The binder covers an exposed strand edge and a neighbouring helix on small ribosomal subunit protein uS10 from Candidatus Micrarchaeota. All of the effects described here are computed from the interfaces of predicted structures, and none is measured.

Target sequence: MTKVRIKLSGEDPAALDNVVSQIKNLSDTLSMRFIGPVRLPRRKMEISCRRTPCGDGTDTYEHWEKRVFKRLCDVEGDEKMIKQILRIKVPTNVFVKINLS

Starting binder: GLPKVSISLLKKGNIMIEIVFPDENYEIRILRMKDRILVEIESKDGSKSITYEIKSLDDFKEVLKKNNIDVERVIRILRKYGLEDLLEQ

Predicted complex (target, then binder):
């Protein structure tokens, strides 16, 4: 049996949850142990840009942020499970990282 | 050791699957694209970085031989996880 840890990240939490549901359905079909999903701390990307070079000693800044949501799940299985996971249709806005041990 | 295989499912650019084998002295990276397969061999000390294009598992074995990497060990790992088919065009 191989421990498979799957990390998902993206800006759309609904897309992440959809992919998690696909993995869970796959594990149920193959009778594999599924652990999770775990919602990991989201990562916030912040960009501050100087908006106006003002001569009165006060600077105005624009703040932009981008939130990256994360999910973690573990599946225990064999090579059949790994092959099926690689076949999952993943939206382009979701990044999937799979660690095999 | 830490015998981890990491797989990334990528839809940016032409890369569809990236497989990374951490090894004692090297990082072996297989990049499966829509129309070709690349293998990157990078030494951990940074002295060597070479990229090959392969078309088959046999090509991959030759790349490993050229770089003095234990072929049987890497192939055994691929077989363990059912990943050999990813190395065929």
């Amino acid at each position: 049996m191989t421990k498979v840890r799957i990390k998902l990240s993206g800006e759309d939490p609904a897309a992440l949850d959809n992919v998690v549901s696909q993995i869970k359905n796959l594990s149920d079909t193959l009778s594999m142990r599924f652990i999770g999903p775990v919602r990991l701390p989201r990562r916030k990307m912040e960009i501050s840009c100087r908006r106006t070079p003002c001569g009165d000693g006060t600077d105005t800044y624009e703040h932009w942020e981008k939130r990256v949501f994360k999910r973690l799940c573990d599946v225990e299985g064999d090579e059949k499970m790994i092959k099926q996971i690689l076949r999952i249709k993943v939206p382009t806005n979701v990044f999937v990282k799979i660690n095999l041990s | 050791g830490l015998p981890k295989v990491s797989i990334s499912l990528l839809k940016k650019g032409n890369i569809m699957i990236e497989i990374v084998f951490p090894d004692e002295n090297y990082e072996i990276r297989i990049l499966r694209m829509k129309d070709r397969i690349l293998v990157e061999i990078e030494s951990k000390d940074g002295s060597k970085s070479i990229t090959y294009e392969i078309k088959s598992l046999d090509d991959f074995k030759e790349v490993l031989k050229k770089n003095n990497i234990d072929v049987e060990r890497v192939i055994r790992i691929l077989r363990k996880y059912g990943l050999e088919d990813l190395l065929e065009q």

At the outset, the binder's first strand pairs with the target's strand through backbone hydrogen bonds to Val96, Ile98 and Leu100. Binder Tyr81 rests against target Thr2, Ile82 and Leu100, and binder Asp85 forms a salt bridge with target Lys83. Every mutation is made in the binder and judged against the working design, meaning the best one so far.

## Variant 1: positions 7 and 22

With p.Ile7Phe and p.Pro22Gly, predicted binding is much weaker. Binder Ile7 originally lies against target Leu86 and Leu100, while loop residue Pro22 has no stable contact. The variant cannot be placed reliably on the target, so a bulky ring and a looser loop are both possible causes.

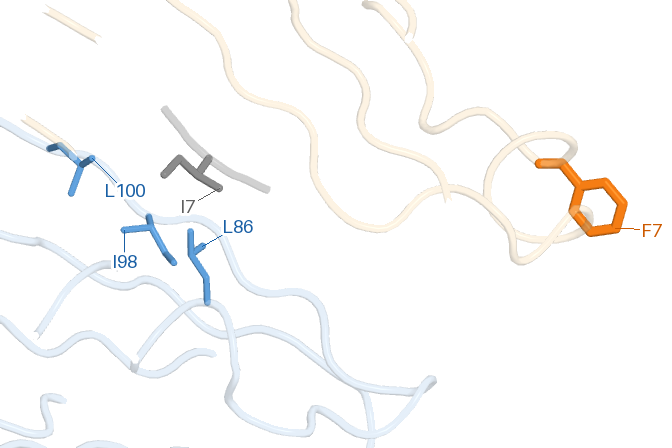
The p.Ile7Phe variant is overlaid on the earlier pose near target Leu86, Ile98 and Leu100, with the old side chain gray, the new one orange and target residues blue. These views use one predicted model apiece and draw its polar contacts as dashes; the text counts only contacts that most of the models share.

## Variant 2: positions 8 and 83

The pair p.Ser8Leu and p.Leu83Phe underperforms badly in silico. Beforehand, binder Ser8 touches target Phe95, and Leu83 in the binder's third helix grazes target Ile82 and Leu86. No trustworthy binding geometry emerges, so neither larger side chain can be singled out.

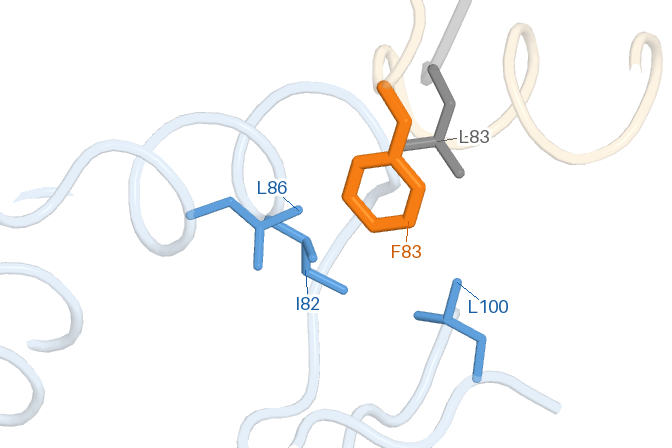
Binder p.Leu83Phe is shown with target Ile82, Leu86 and Leu100.

## Variant 3: positions 6 and 12

Combining p.Ser6Thr with p.Lys12Gly is predicted to be advantageous. Binder Ser6 hydrogen bonds to target Lys97 and Asn99, whereas threonine keeps the Asn99 bond and leans against Lys97. Its branched shape also suits a strand, which may help. Loop position 12 has no lasting contact either way, and binder Ser8 loses its hold on target Phe95. Both mutations enter the working design, with the credit undivided.

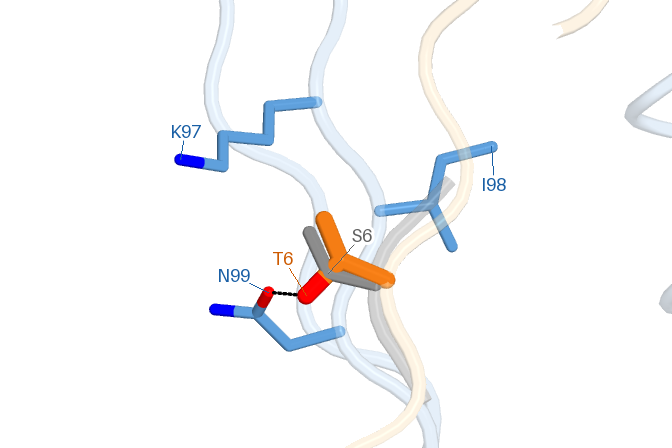
Binder p.Ser6Thr is shown with target Lys97, Ile98 and Asn99.

## Variant 4: positions 8 and 42

Predicted binding is stronger with p.Ser8Ile and p.Glu42Val. Binder Ser8 now only skims target Phe95, Val96 and Lys97, but isoleucine settles against Phe95, a natural partner for a nonpolar side chain. Position 42, in the binder's fourth strand, makes no steady contact before or after. The Phe95 contact is a plausible explanation, though it is not isolated, and both mutations are kept.

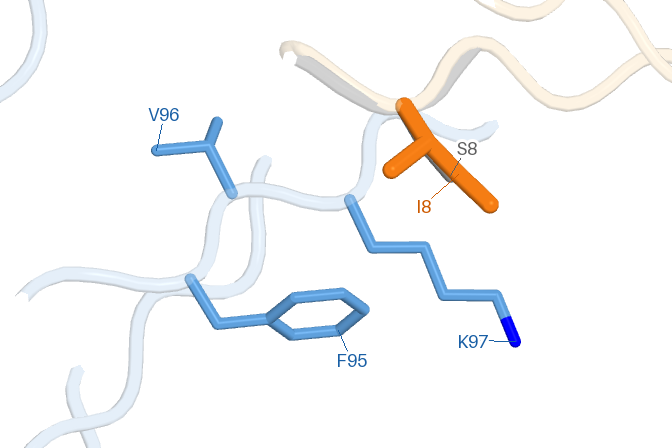
Binder p.Ser8Ile is shown with target Phe95, Val96 and Lys97.

## Variant 5: position 7

On its own, p.Ile7Leu is predicted to be tolerated. Like isoleucine, leucine nestles among target Leu86, Ile98 and Leu100 and keeps the backbone bond to Ile98. This hydrophobic patch seems to accept either shape, and the working design retains Ile7.

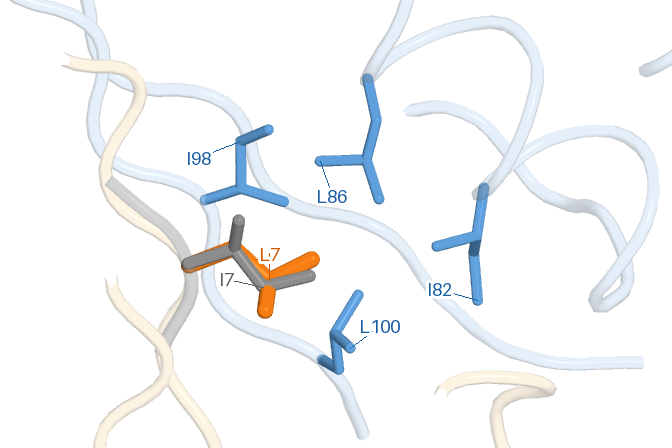
Binder p.Ile7Leu is shown with target Ile82, Leu86, Ile98 and Leu100.

## Variant 6: positions 6 and 9

Together, p.Thr6Trp and p.Leu9Val are predicted to be highly damaging. Tryptophan lies across target Lys97 and Asn99 but loses threonine's hydrogen bond to Asn99. The shorter Val9 stays paired with target Val96, while trading leucine's Ile98 contact for Val90. Either loss could matter, and a new contact between binder Ile8 and target Lys97 does not compensate.

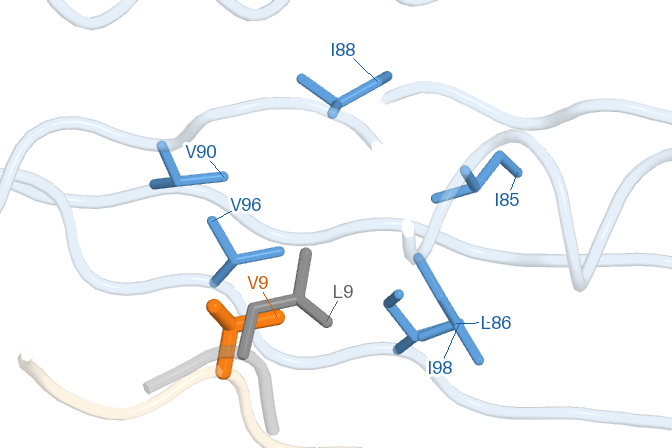
Binder p.Leu9Val is shown with target Ile85, Leu86, Ile88, Val90, Val96 and Ile98.

## Variant 7: position 7

The mutation p.Ile7Val leaves predicted binding about the same. Valine keeps the backbone bond to target Ile98 but gives up the side-chain contacts with Leu86, Ile98 and Leu100. Completely filling this space therefore appears unnecessary. Ile7 stays.

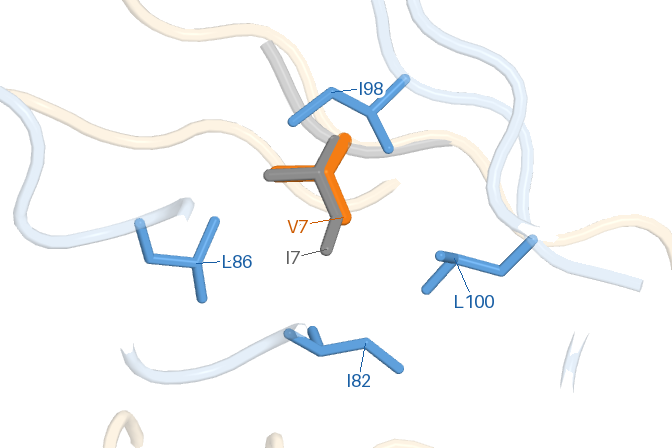
Binder p.Ile7Val is shown with target Ile82, Leu86, Ile98 and Leu100.

## Variant 8: positions 9 and 81

A variant carrying p.Leu9Lys and p.Tyr81Thr underperforms by a wide margin in silico. Binder Lys9 hydrogen bonds to the backbone of target Leu86 and Ile88 and stays beside Val96, but loses Ile98. Binder Thr81 reaches only target Leu100, letting go of Thr2 and Ile82. The new polar bonds apparently cannot repay the lost nonpolar contact.

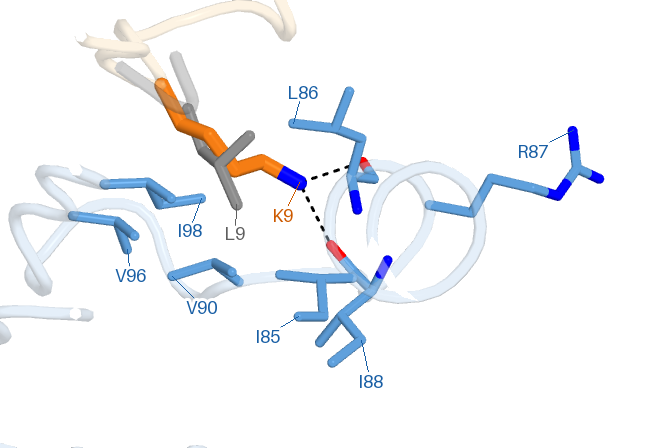
Binder p.Leu9Lys is shown with target Ile85, Leu86, Arg87, Ile88, Val90, Val96 and Ile98.

## Variant 9: positions 9 and 81

Predicted binding is far weaker for p.Leu9Val with p.Tyr81Gln. These replace the binder's leucine against target Val96 and Ile98 and its aromatic ring against Thr2, Ile82 and Leu100. Losing hydrophobic surface at both sites could be responsible, but the modelled complex is too uncertain to show new contacts.

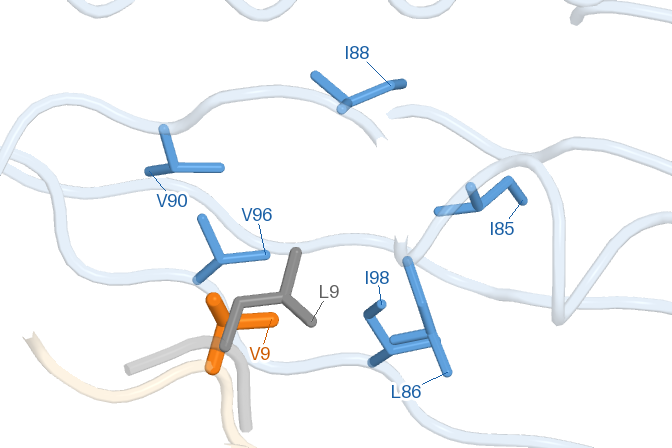
Binder p.Leu9Val is shown with target Ile85, Leu86, Ile88, Val90, Val96 and Ile98.

## Variant 10: positions 8 and 81

The combination of p.Ile8Gln and p.Tyr81Ser is predicted to be severely damaging. Binder Gln8 leaves target Phe95 and merely brushes Val96 and Lys97. Binder Ser81 has only glancing contact with target Glu79, Ile82 and Leu100. Both polar replacements abandon close packing, so either may contribute.

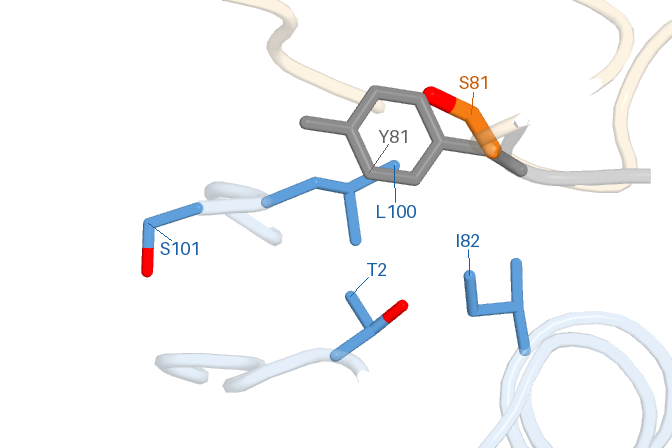
Binder p.Tyr81Ser is shown with target Thr2, Ile82, Leu100 and Ser101.

## Variant 11: position 15

With p.Ile15Leu, the design performs about equally well in silico. In the binder's second strand, isoleucine grazes target Leu86 and leucine meets it more fully. The closer contact brings no clear benefit, so it is not carried forward.

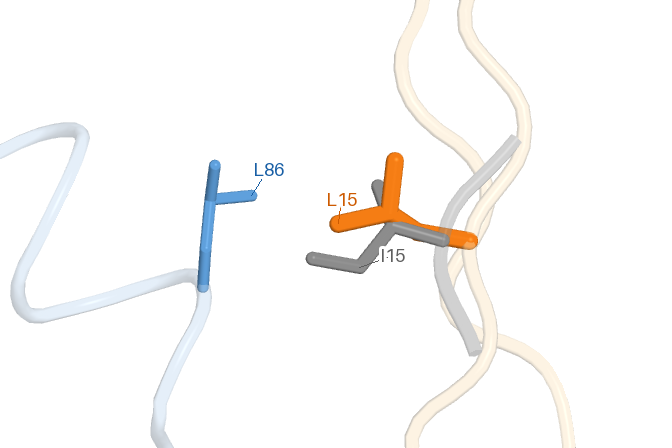
Binder p.Ile15Leu is shown with target Leu86.

## Variant 12: position 81

Alone, p.Tyr81Gly makes predicted binding much weaker. The ring that spans target Thr2, Ile82 and Leu100 is gone, leaving faint contact with Glu79, Ile82 and Leu100. Glycine may also destabilize the binder's second helix. However, threonine, glutamine and serine here all appear in poorly performing pairs, which suggests that the ring itself matters.

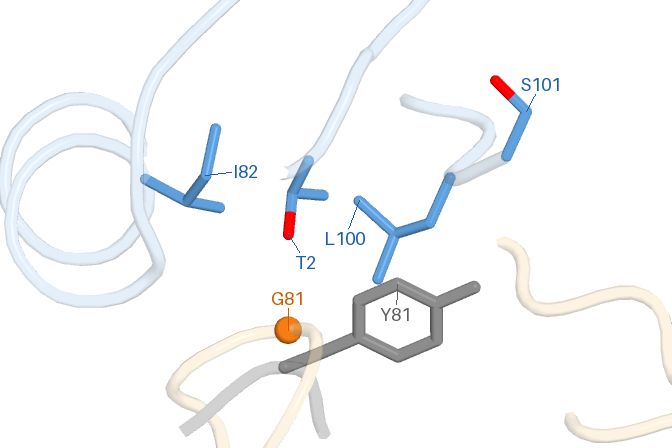
Binder p.Tyr81Gly is shown with target Thr2, Ile82, Leu100 and Ser101.

## Variant 13: position 7

Tested singly, p.Ile7Phe underperforms heavily in silico. Phenylalanine keeps isoleucine's contacts with target Leu86, Ile98 and Leu100, including the backbone bond, and also reaches Ile82. Lost contacts therefore cannot explain the result. Since leucine and valine are tolerated, the ring probably crowds the site, as it may also do in variant 1.

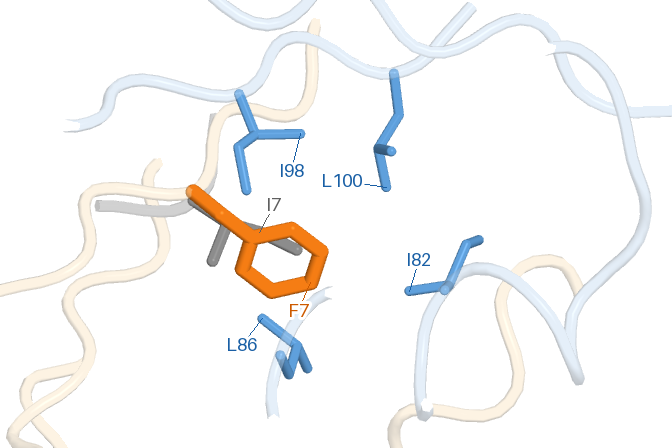
Binder p.Ile7Phe is shown with target Ile82, Leu86, Ile98 and Leu100.

## Variant 14: position 16

The variant with p.Met16Arg outperforms the working design in silico. Neither methionine nor arginine at this position in the binder's second strand touches the target consistently, so the contacts do not explain the gain. Arg16 joins the working design.

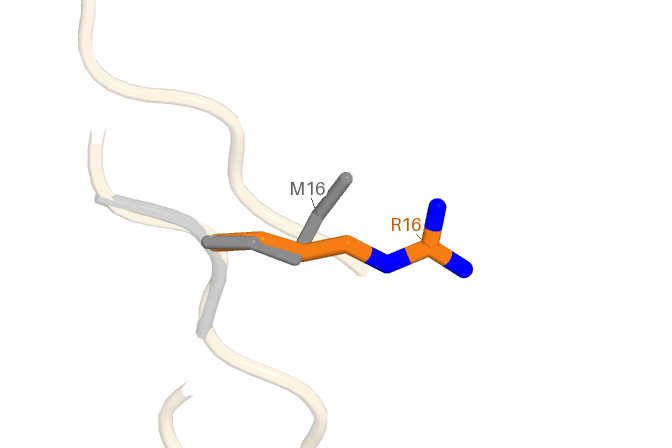
Binder p.Met16Arg is shown with no target residue close enough to draw.

## Variant 15: positions 83 and 85

Introducing p.Leu83Lys and p.Asp85Ser is predicted to be very damaging. Binder Lys83 replaces leucine's light hydrophobic contacts with a hydrogen bond to the backbone of target Leu86, while Ser85 loses the salt bridge to target Lys83.

The changes spread further. Binder Tyr81 leaves target Thr2 and Ile82 for Leu86, and binder Leu9 loses target Ile98. Binder Arg79 and Lys80 pick up target Lys83 and Glu79, respectively. This looks like an unfavorable shift of the binder's helices, which either mutation could cause.

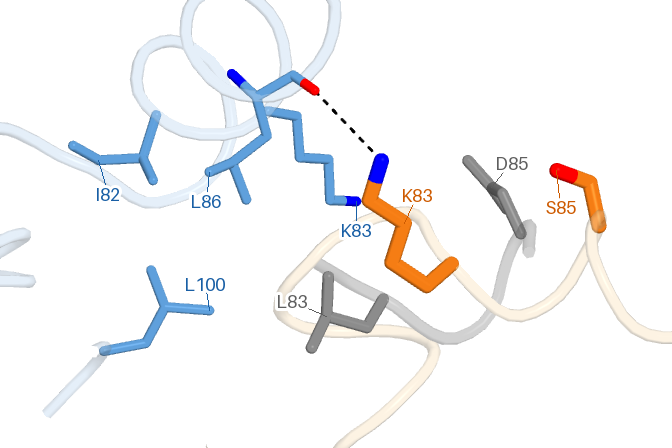
Binder p.Leu83Lys and p.Asp85Ser are shown with target Ile82, Lys83, Leu86 and Leu100.

## Variant 16: positions 2 and 9

Predicted binding is weaker with p.Leu2Gly and p.Leu9Lys. Binder loop position 2 has no stable contact in either form. Binder Lys9 again bonds to the backbone of target Leu86 and Ile88, and lies against Val90 and Val96 while losing Ile98. Placing a charge in these nonpolar surroundings may be costly.

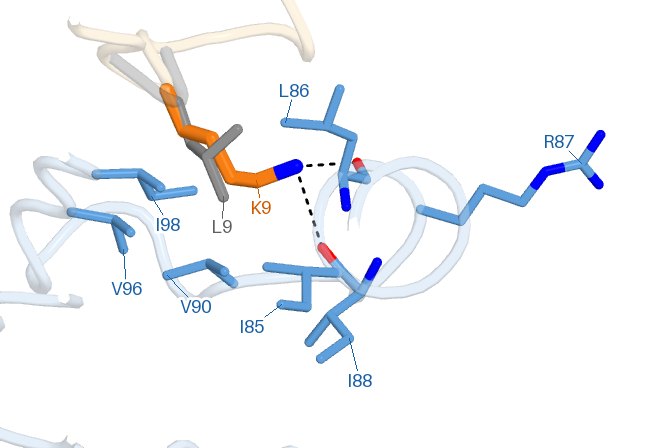
Binder p.Leu9Lys is shown with target Ile85, Leu86, Arg87, Ile88, Val90, Val96 and Ile98.

## Variant 17: positions 2 and 88

The pair p.Leu2Gly and p.Glu88Asn is predicted to be tolerated, with little change. Neither binder loop position engages the target steadily before or after, and neither mutation is kept. Tolerance of Gly2 here points toward Lys9 as the likelier problem in variant 16.

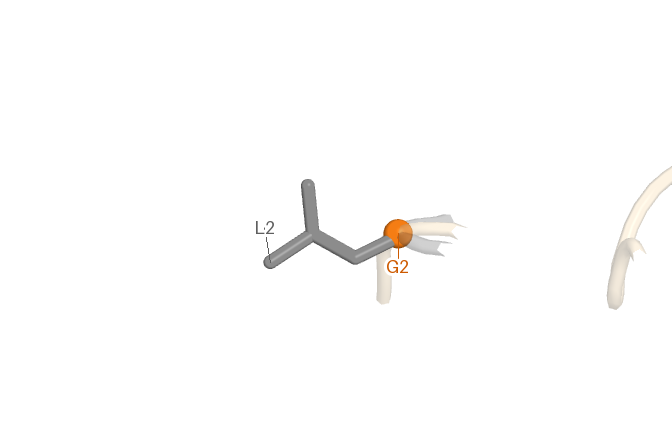
Binder p.Leu2Gly is shown with no target residue close enough to draw.

## What the target favors

The best design overall is variant 14, carrying p.Ser6Thr, p.Ser8Ile, p.Lys12Gly, p.Met16Arg and p.Glu42Val. It far outperforms the starting binder in silico, and its interface is modelled with confidence.

Final binder: GLPKVTIILLKGGNIRIEIVFPDENYEIRILRMKDRILVEIVSKDGSKSITYEIKSLDDFKEVLKKNNIDVERVIRILRKYGLEDLLEQ

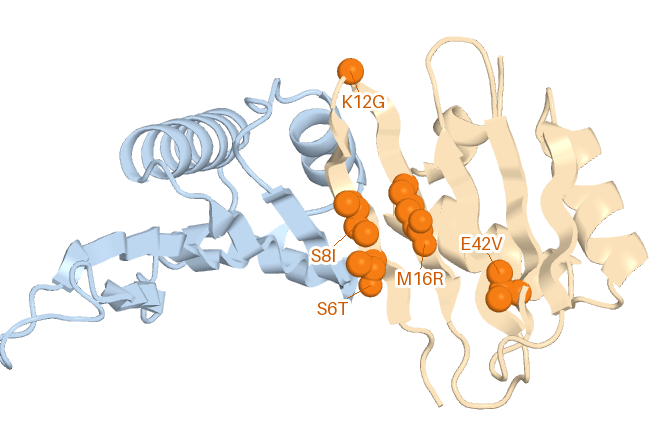
The final complex is shown with the target pale blue, the binder pale orange and the side chains that differ from the start as orange spheres.

The predictions favor a binder strand whose Val5, Ile7 and Leu9 pair with the backbone of target Leu100, Ile98 and Val96. Position 7 suits isoleucine, leucine or valine, while position 9 does best with leucine reaching target Ile98. On the strand's other face, the favored residues are threonine at 6, bonded to target Asn99, and isoleucine at 8, against target Phe95, although each arrives with a second mutation.

Beyond the strand, the models favor keeping binder Tyr81 over target Thr2, Ile82 and Leu100 and, less certainly, binder Asp85 opposite target Lys83. They argue most directly against phenylalanine at binder position 7 and glycine at 81. Paired mutations also suggest avoiding tryptophan at 6, valine or lysine at 9, smaller polar residues at 81, and phenylalanine or lysine at 83.